A site that mixes charged side chains, nonpolar patches and exposed strand backbone poses a problem of desolvation: every polar group a binder covers gives up water and needs a partner in return. The target here, small ribosomal subunit protein uS5c from Cyanidium caldarium, presents such a surface to a 74-residue minibinder. Nothing is measured in this series; all structures and effects on binding are computed.

Target sequence: MSRDTSANSSGQQNYTWSERVIQITRVTKVVKGGKKLSFRAIIVIGNNQGSVGVGVGKASDVIGAVKKGVSDCKKQIIEFPLTSSSTISHAVEGRFGAASVILKPSVQGSGVIAGGAMRTVIELSGIKNIVAKQLGTKNHLNNAKATINALSKLNSKSSQLSLMSFSN

Starting binder: DDEDDDGDEQVTYNADFDLNNLKEITRQFLIAIRKAAKKGDYDMIPGAIKFIKRVIKADNEGNLANFFDEDDDQ

Backbone model:
């Protein structure tokens, strides 16, 4: 739904989107005739309303890497429900590669207790109150993706089915 | 995994800046340039300077947030 709208509207429908860079890497390879430079940028985008994405861009210059990273984020946006306390409904875990993260809901006013790449993903997603713990590798990309995977679990079958119509 | 990149040489600059915040961008890139100079990573410096200049131009035009979109702006 939102991806179709973004494709047609070039993202102008969501001017509340925030975009952050969490890592820039310069890569140099020895090839015939000298060195070949490339850059990798890791980008996080979010609307502070329960939508967030992580992307990677690679290009021969920094500008191109960042632009590609932003475009890559738009392909991988996830949505999840925020509670009225600007937190998540229940504890979730996420993994990507060797990275593993645990996200736990927290009370209003506690703030975001998270480090590194997890904090950036959580902040752009709109969560204001959460405790996150990084397990395993400290790789920024993998931790960002692990956080995305954890947040995606908030849209699990039990969250979406409305089998329990308590607010009827 | 980025930890085992196939490149002959890889230098990573952890950052945390908003693409719509010129002060954060310039501060983070100046820090990265200083680190690159200390490490002898002179290949990073021209690209970082070009990036800062382009971002300043975009901000002066009030278009910083859209600068990094790959959409056809016509």
């Amino acid at each position: 739904m939102s991806r179709d709208t973004s494709a047609n509207s070039s993202g102008q429908q969501n001017y509340t989107w925030s975009e952050r860079v969490i890592q820039i890497t310069r890569v140099t390879k020895v090839v015939k005739g000298g060195k070949k430079l490339s850059f990798r940028a890791i980008i996080v985008i979010g609307n502070n309303q329960g939508s967030v994405g992580v992307g990677v861009g690679k290009a021969s210059d920094v500008i191109g890497a960042v632009k590609k990273g932003v475009s890559d984020c738009k392909k991988q946006i996830i949505e999840f429900p925020l509670t009225s306390s600007s937190t998540i409904s229940h504890a979730v875990e996420g993994r990507f590669g060797a990275a593993s993260v645990i996200l736990k809901p927290s009370v209003q006013g506690s703030g975001v207790i998270a480090g590194g790449a997890m904090r950036t993903v959580i902040e752009l997603s709109g969560i204001k109150n959460i405790v996150a713990k990084q397990l395993g590798t400290k790789n920024h990309l993998n931790n960002a993706k692990a956080t995305i995977n954890a947040l995606s679990k908030l849209n699990s079958k039990s969250s979406q089915l409305s089998l329990m119509s308590f607010s009827n | 995994d980025d930890e085992d990149d196939d490149g002959d040489e890889q230098v990573t600059y952890n950052a945390d800046f908003d693409l719509n915040n010129l002060k954060e961008i310039t501060r983070q890139f100046l820090i990265a340039i200083r680190k690159a100079a200390k490490k002898g990573d002179y290949d990073m410096i021209p690209g970082a300077i070009k990036f800062i200049k382009r971002v300043i131009k975009a901000d002066n035009e009030g278009n910083l947030a859209n600068f990094f979109d790959e959409d056809d702006d016509q």

Each round edits the best design so far and is judged against it.

Round 1. What happens to binding when the binder takes the edit E9D?

Result: Predicted binding stays put. On the binder's strand, Asp9 keeps both contacts of Glu9, a salt bridge with target Arg26 and a backbone hydrogen bond with target Thr28. The shorter acid appears to do the same job, and the edit is not kept.

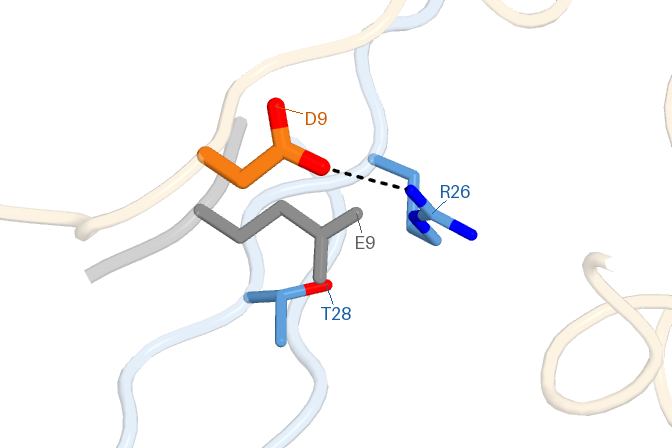
E9D, with the old side chain in gray, the new one in orange and target Arg26 and Thr28 in blue. Here and below, any dashes link polar atoms that lie close in one sampled model; the discussion ignores those that don't recur across predictions.

Round 2. How should M44Q rank against the best design so far?

Result: Far below it in predicted binding. Met44, in the binder's second helix, rests against target Phe39, whereas the glutamine variant cannot be placed reliably on the target. A polar amide is probably a poor substitute for methionine beside an aromatic ring.

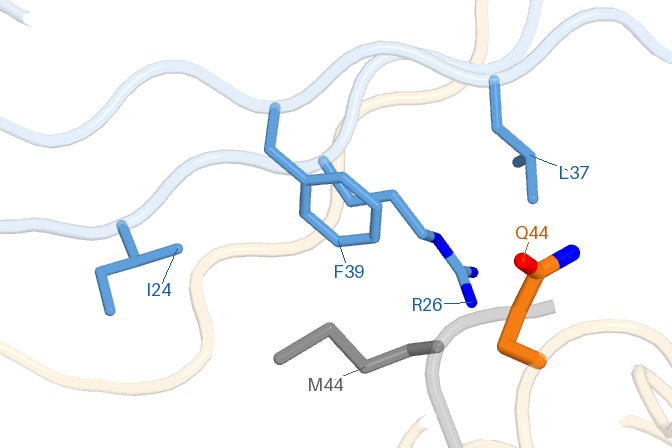
M44Q with target Ile24, Arg26, Leu37 and Phe39.

Round 3. Would F68I be a gain or a loss for binding?

Result: A large predicted loss. Binder Phe68 reaches from a loop to Val66 on a target helix, and with isoleucine the binding arrangement becomes uncertain. Both residues are nonpolar, which suggests that the ring's size or shape matters.

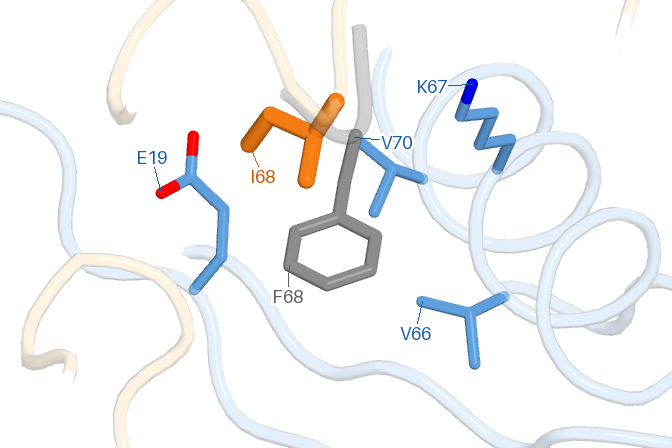
F68I with target Glu19, Val66, Lys67 and Val70.

Round 4. After D16S, how well does the binder bind?

Result: About as well as before, by prediction. In a binder loop, Asp16 forms a salt bridge with target Arg20. Ser16 hydrogen-bonds to that arginine instead, which may make up for the missing charge. The starting design remains the best so far.

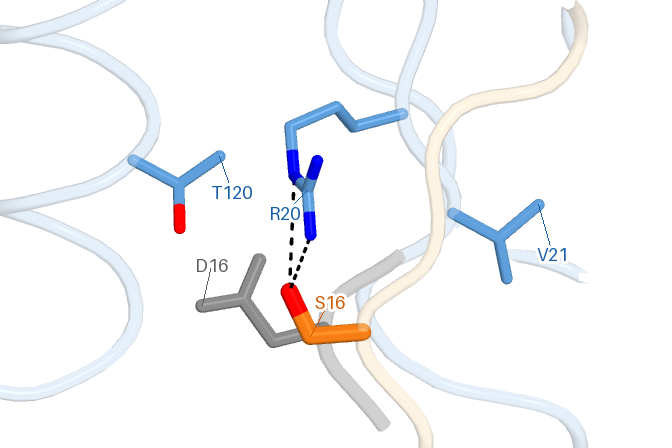
D16S with target Arg20, Val21 and Thr120.

Round 5. Could F17G together with D41T cost the binder some of its grip?

Result: Yes, the predicted grip loosens greatly. Binder Phe17 lies against target Val21 and bonds to its backbone, while binder Asp41 forms a salt bridge with target Arg26. With both loop residues replaced, no dependable complex emerges, and this round cannot divide the blame.

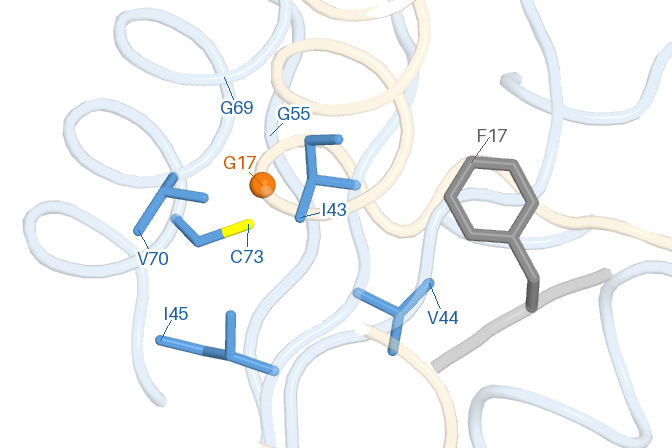
F17G, overlaid on the earlier design's pose, with target residues including Ile43, Val44, Ile45 and Val70.

Round 6. What happens to binding with T12M and D71Q?

Result: Predicted binding decreases. On the binder's strand, Thr12 touches target Gln23 and hydrogen-bonds to Thr25, while binder Asp71, in a loop, has no lasting partner. The variant's placement is uncertain. Losing the threonine hydroxyl is a plausible cause, but neither edit is tested alone.

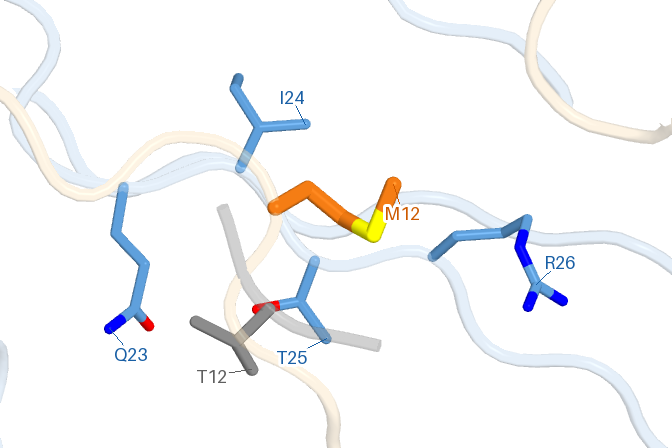
T12M, overlaid on the earlier design's pose, with target Gln23, Ile24, Thr25 and Arg26.

Round 7. Where does A15V rank against the best design so far?

Result: Far above it in predicted binding. Ala15, just past the binder's strand, offers only a backbone hydrogen bond to target Ile22. Val15 keeps that bond and nestles against target Val21, Ile22 and Gln23, probably filling space that alanine leaves open. Elsewhere, binder Asp18 gains a salt bridge with target Arg20, and binder Met44 meets target Arg26. A15V is carried forward.

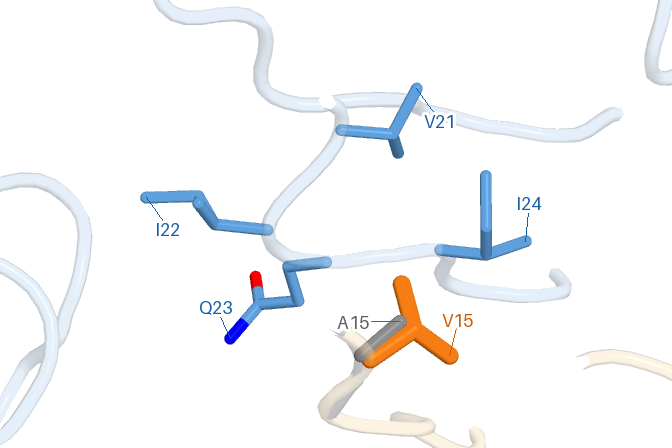
A15V with target Val21, Ile22, Gln23 and Ile24.

Round 8. Is F17E a gain or a loss?

Result: A large loss in computed binding. The binder gives up the ring that covers target Val21, and no trustworthy pose remains. A carboxylate is costly to strip of water, and a nonpolar patch presumably offers it nothing in return.

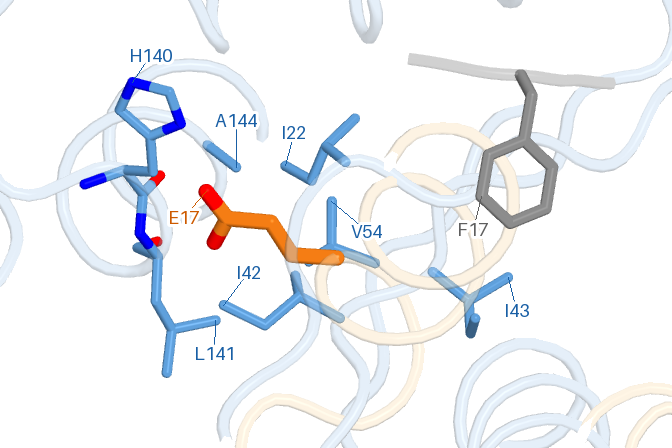
F17E, overlaid on the earlier design's pose, with target residues including Ile22, Ile42, His140 and Leu141.

Round 9. How well does the binder bind after N14W?

Result: Less well than before, according to the prediction. Asn14, on the binder's strand, hydrogen-bonds to target Gln23 and touches His140. Trp14 leans on target Ile24 instead, and neighboring Val15 loses its hold on target Val21 and Ile22, backbone bond included. The bulky ring seems to push this segment out of place.

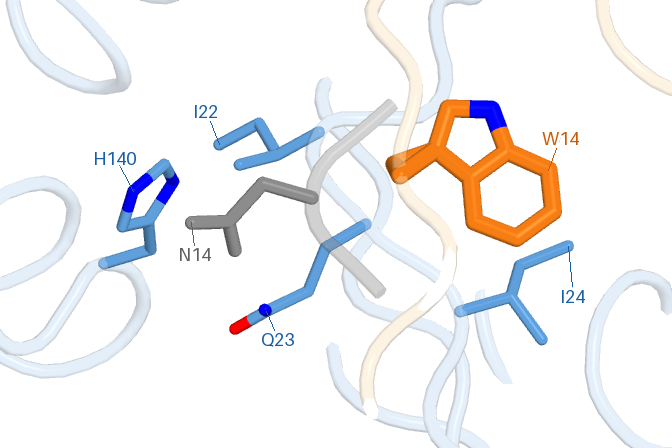
N14W with target Ile22, Gln23, Ile24 and His140.

Round 10. Could D16F with F17P weaken the binder's grip?

Result: Yes, the modelled grip loosens sharply. Binder Phe16 trades the salt bridge with target Arg20 for a backbone hydrogen bond and reaches target Ile22 and His140. Pro17 retains the contacts with target Val21, but binder Val15 no longer packs against target Ile22 and Gln23. A distorted loop could be responsible, through either edit or both.

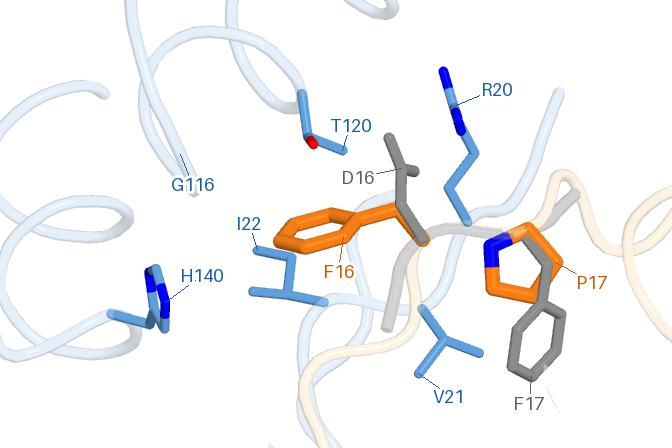
D16F and F17P with target residues including Arg20, Val21, Ile22 and His140.

Round 11. What does D41S do to binding?

Result: Predicted binding decreases steeply. Binder Asp41 lies against target Arg26 and pairs with its charge, while the serine variant finds no convincing fit. Unlike the aspartate at binder position 16, this one cannot be exchanged for serine, likely because its salt bridge matters more.

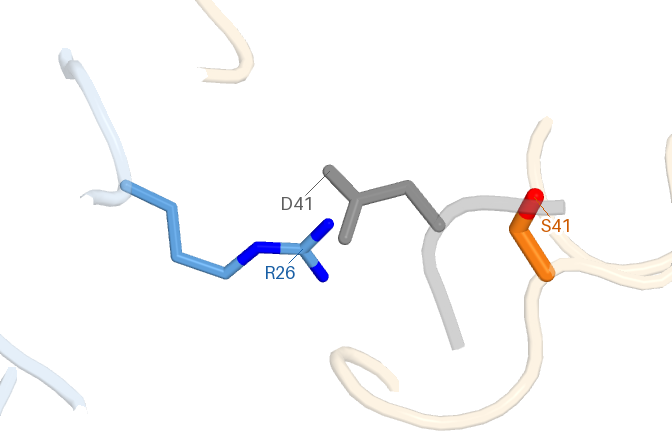
D41S with target Arg26.

Round 12. How should the variant with N14D and E70D be ranked?

Result: Level with the best design so far in predicted binding. Binder Asp14, close to asparagine in shape, preserves the hydrogen bond to target Gln23 and the contact with His140. Binder loop position 70 only grazes target Ser71 with either acid. Neither edit is kept.

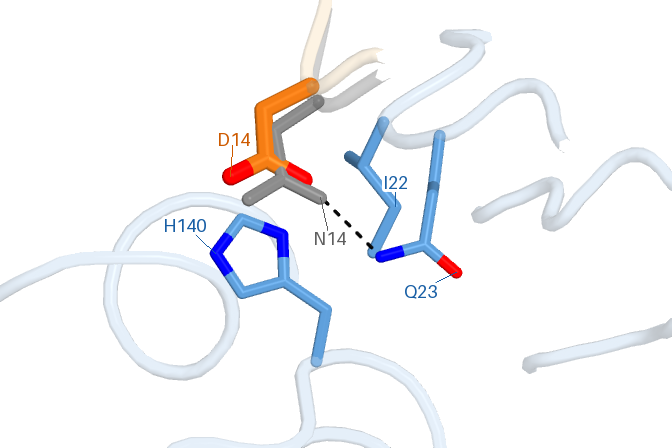
N14D with target Ile22, Gln23 and His140.

Round 13. Would F17L bring a gain or a loss?

Result: A large predicted loss. Binder Leu17 still touches target Val21 and bonds to its backbone, so its own contacts do not explain the drop. However, binder Val15 parts from target Gln23, and binder Asp18 and Glu24 lose their salt bridges with target Arg20. The phenyl ring may support the loop in a way that leucine cannot.

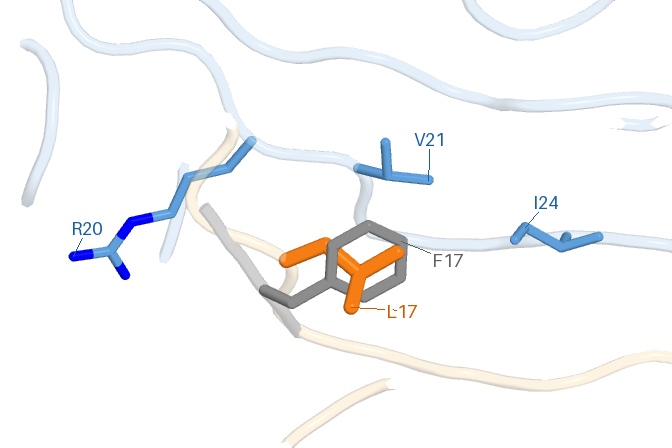
F17L with target Arg20, Val21 and Ile24.

Round 14. After E24Q, how well does the binder hold the target?

Result: It is expected to hold about as well as before. Glu24, in the binder's first helix, forms a salt bridge with target Arg20, whereas Gln24 makes no persistent contact. Binder Asp18 also lets go of that arginine, so both bridges look dispensable. The edit is not carried forward.

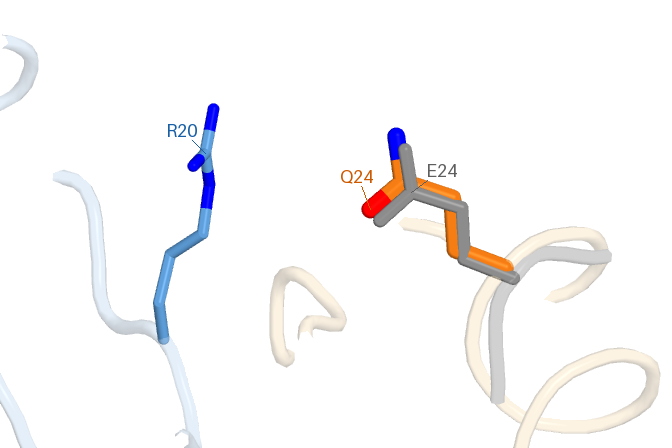
E24Q with target Arg20.

Round 15. Could D41Y cost the binder some grip?

Result: Yes, the predicted grip is far looser. Tyrosine removes the charge that pairs binder position 41 with target Arg26, and the complex becomes poorly defined. Small and large neutral residues both fare badly here, which points to a need for the carboxylate.

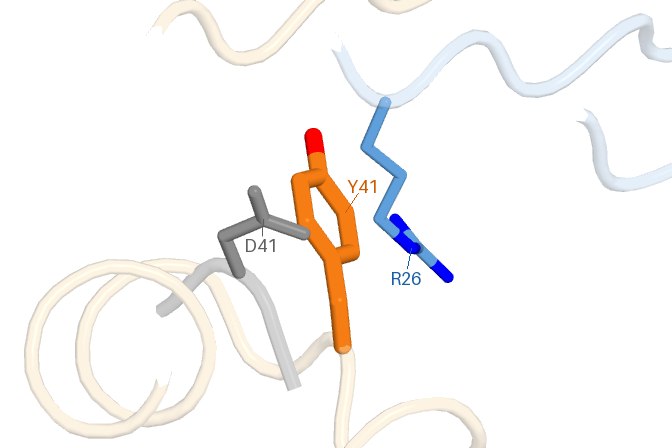
D41Y with target Arg26.

Round 16. What happens to binding on introducing F68D?

Result: Computed binding decreases greatly. A short, charged side chain replaces the binder ring that rests on target Val66, leaving no reliable docking. Taken with F68I, this suggests that the spot needs both bulk and nonpolar character.

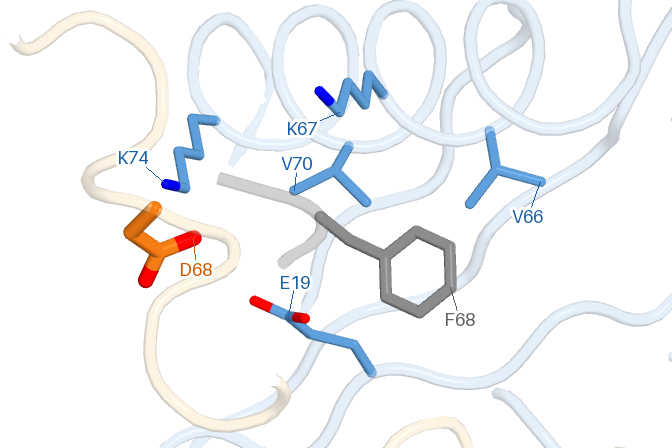
F68D, overlaid on the earlier design's pose, with target Glu19, Val66, Lys67, Val70 and Lys74.

Round 17. Where does E9D combined with V11E rank?

Result: Above the best design so far in predicted binding. In that design, binder Glu9 makes only its backbone bond with target Thr28. Asp9 keeps it and adds a salt bridge and a backbone hydrogen bond to target Arg26. Along the same strand, Glu11 retains valine's backbone bond with Arg26 and now also lies against that residue. Binder Gln10 and Phe29 pick up contacts with target Thr25 and Ile24, respectively.

More negative charge around the arginine plausibly helps. E9D alone is neutral in round 1, hinting at a role for V11E, but that test lacks Val15 and V11E is never tried alone. Both edits are carried forward.

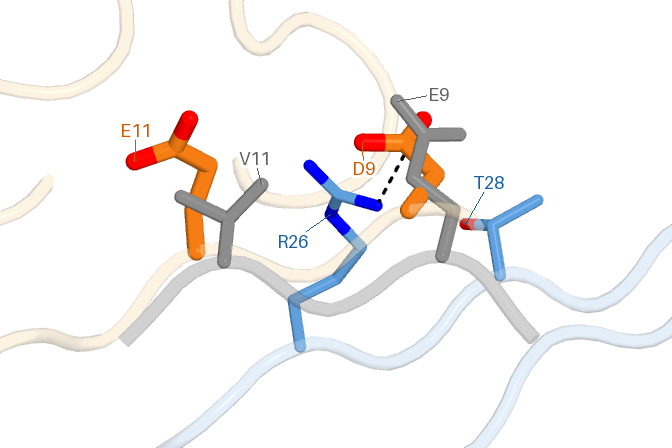
E9D and V11E with target Arg26 and Thr28.

Round 18. Would F29M be a gain or a loss for binding?

Result: A predicted gain. Phe29, in the binder's first helix, touches target Ile24 and Val62, and Met29 keeps only the Ile24 contact. Meanwhile, binder Phe17 also reaches Ile24, and binder Asp5 forms a salt bridge with target Lys29. Flexible methionine may leave room for the Phe17 ring to settle. The edit is kept.

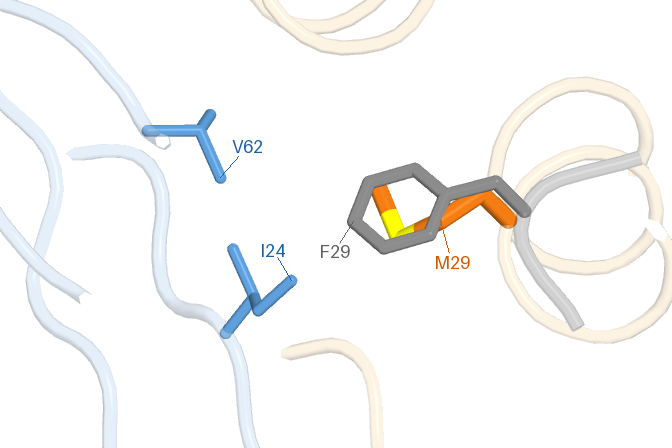
F29M with target Ile24 and Val62.

The best design overall carries E9D, V11E, A15V and F29M. It is predicted to bind far better than the start, and its interface is modelled with confidence.

Final binder: DDEDDDGDDQETYNVDFDLNNLKEITRQMLIAIRKAAKKGDYDMIPGAIKFIKRVIKADNEGNLANFFDEDDDQ

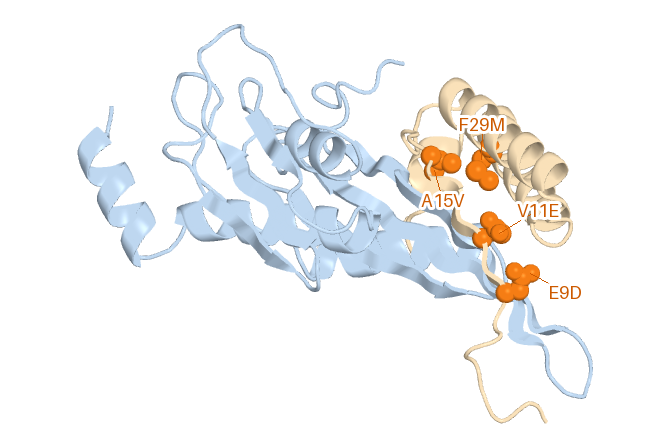
The final complex, with the target in pale blue, the binder in pale orange and side chains that differ from the start as orange spheres.

Against this target, the predictions favor a binder whose residues 9 to 19 run along the target strand from Thr28 back to Glu19, pairing backbone with backbone. Within that stretch they favor valine over alanine at 15, and phenylalanine at 17 to cover target Val21 and Ile24. Position 14 suits a compact polar residue, asparagine or aspartate, and Thr12 is worth keeping on less direct evidence.

Beyond the strand, the preferred packing is nonpolar and specific in shape: binder Met29 on target Ile24, binder Met44 on target Phe39, and binder Phe68 on target Val66. Negative charge appears most useful around target Arg26, from binder Asp41 above all, supported by the acids at 9 and 11. Salt bridges to target Arg20 seem more negotiable.

The predictions argue against neutral residues at binder position 41, glutamine at 44, tryptophan at 14, and replacing the ring at 17 or 68, whether with an acid or with an aliphatic side chain.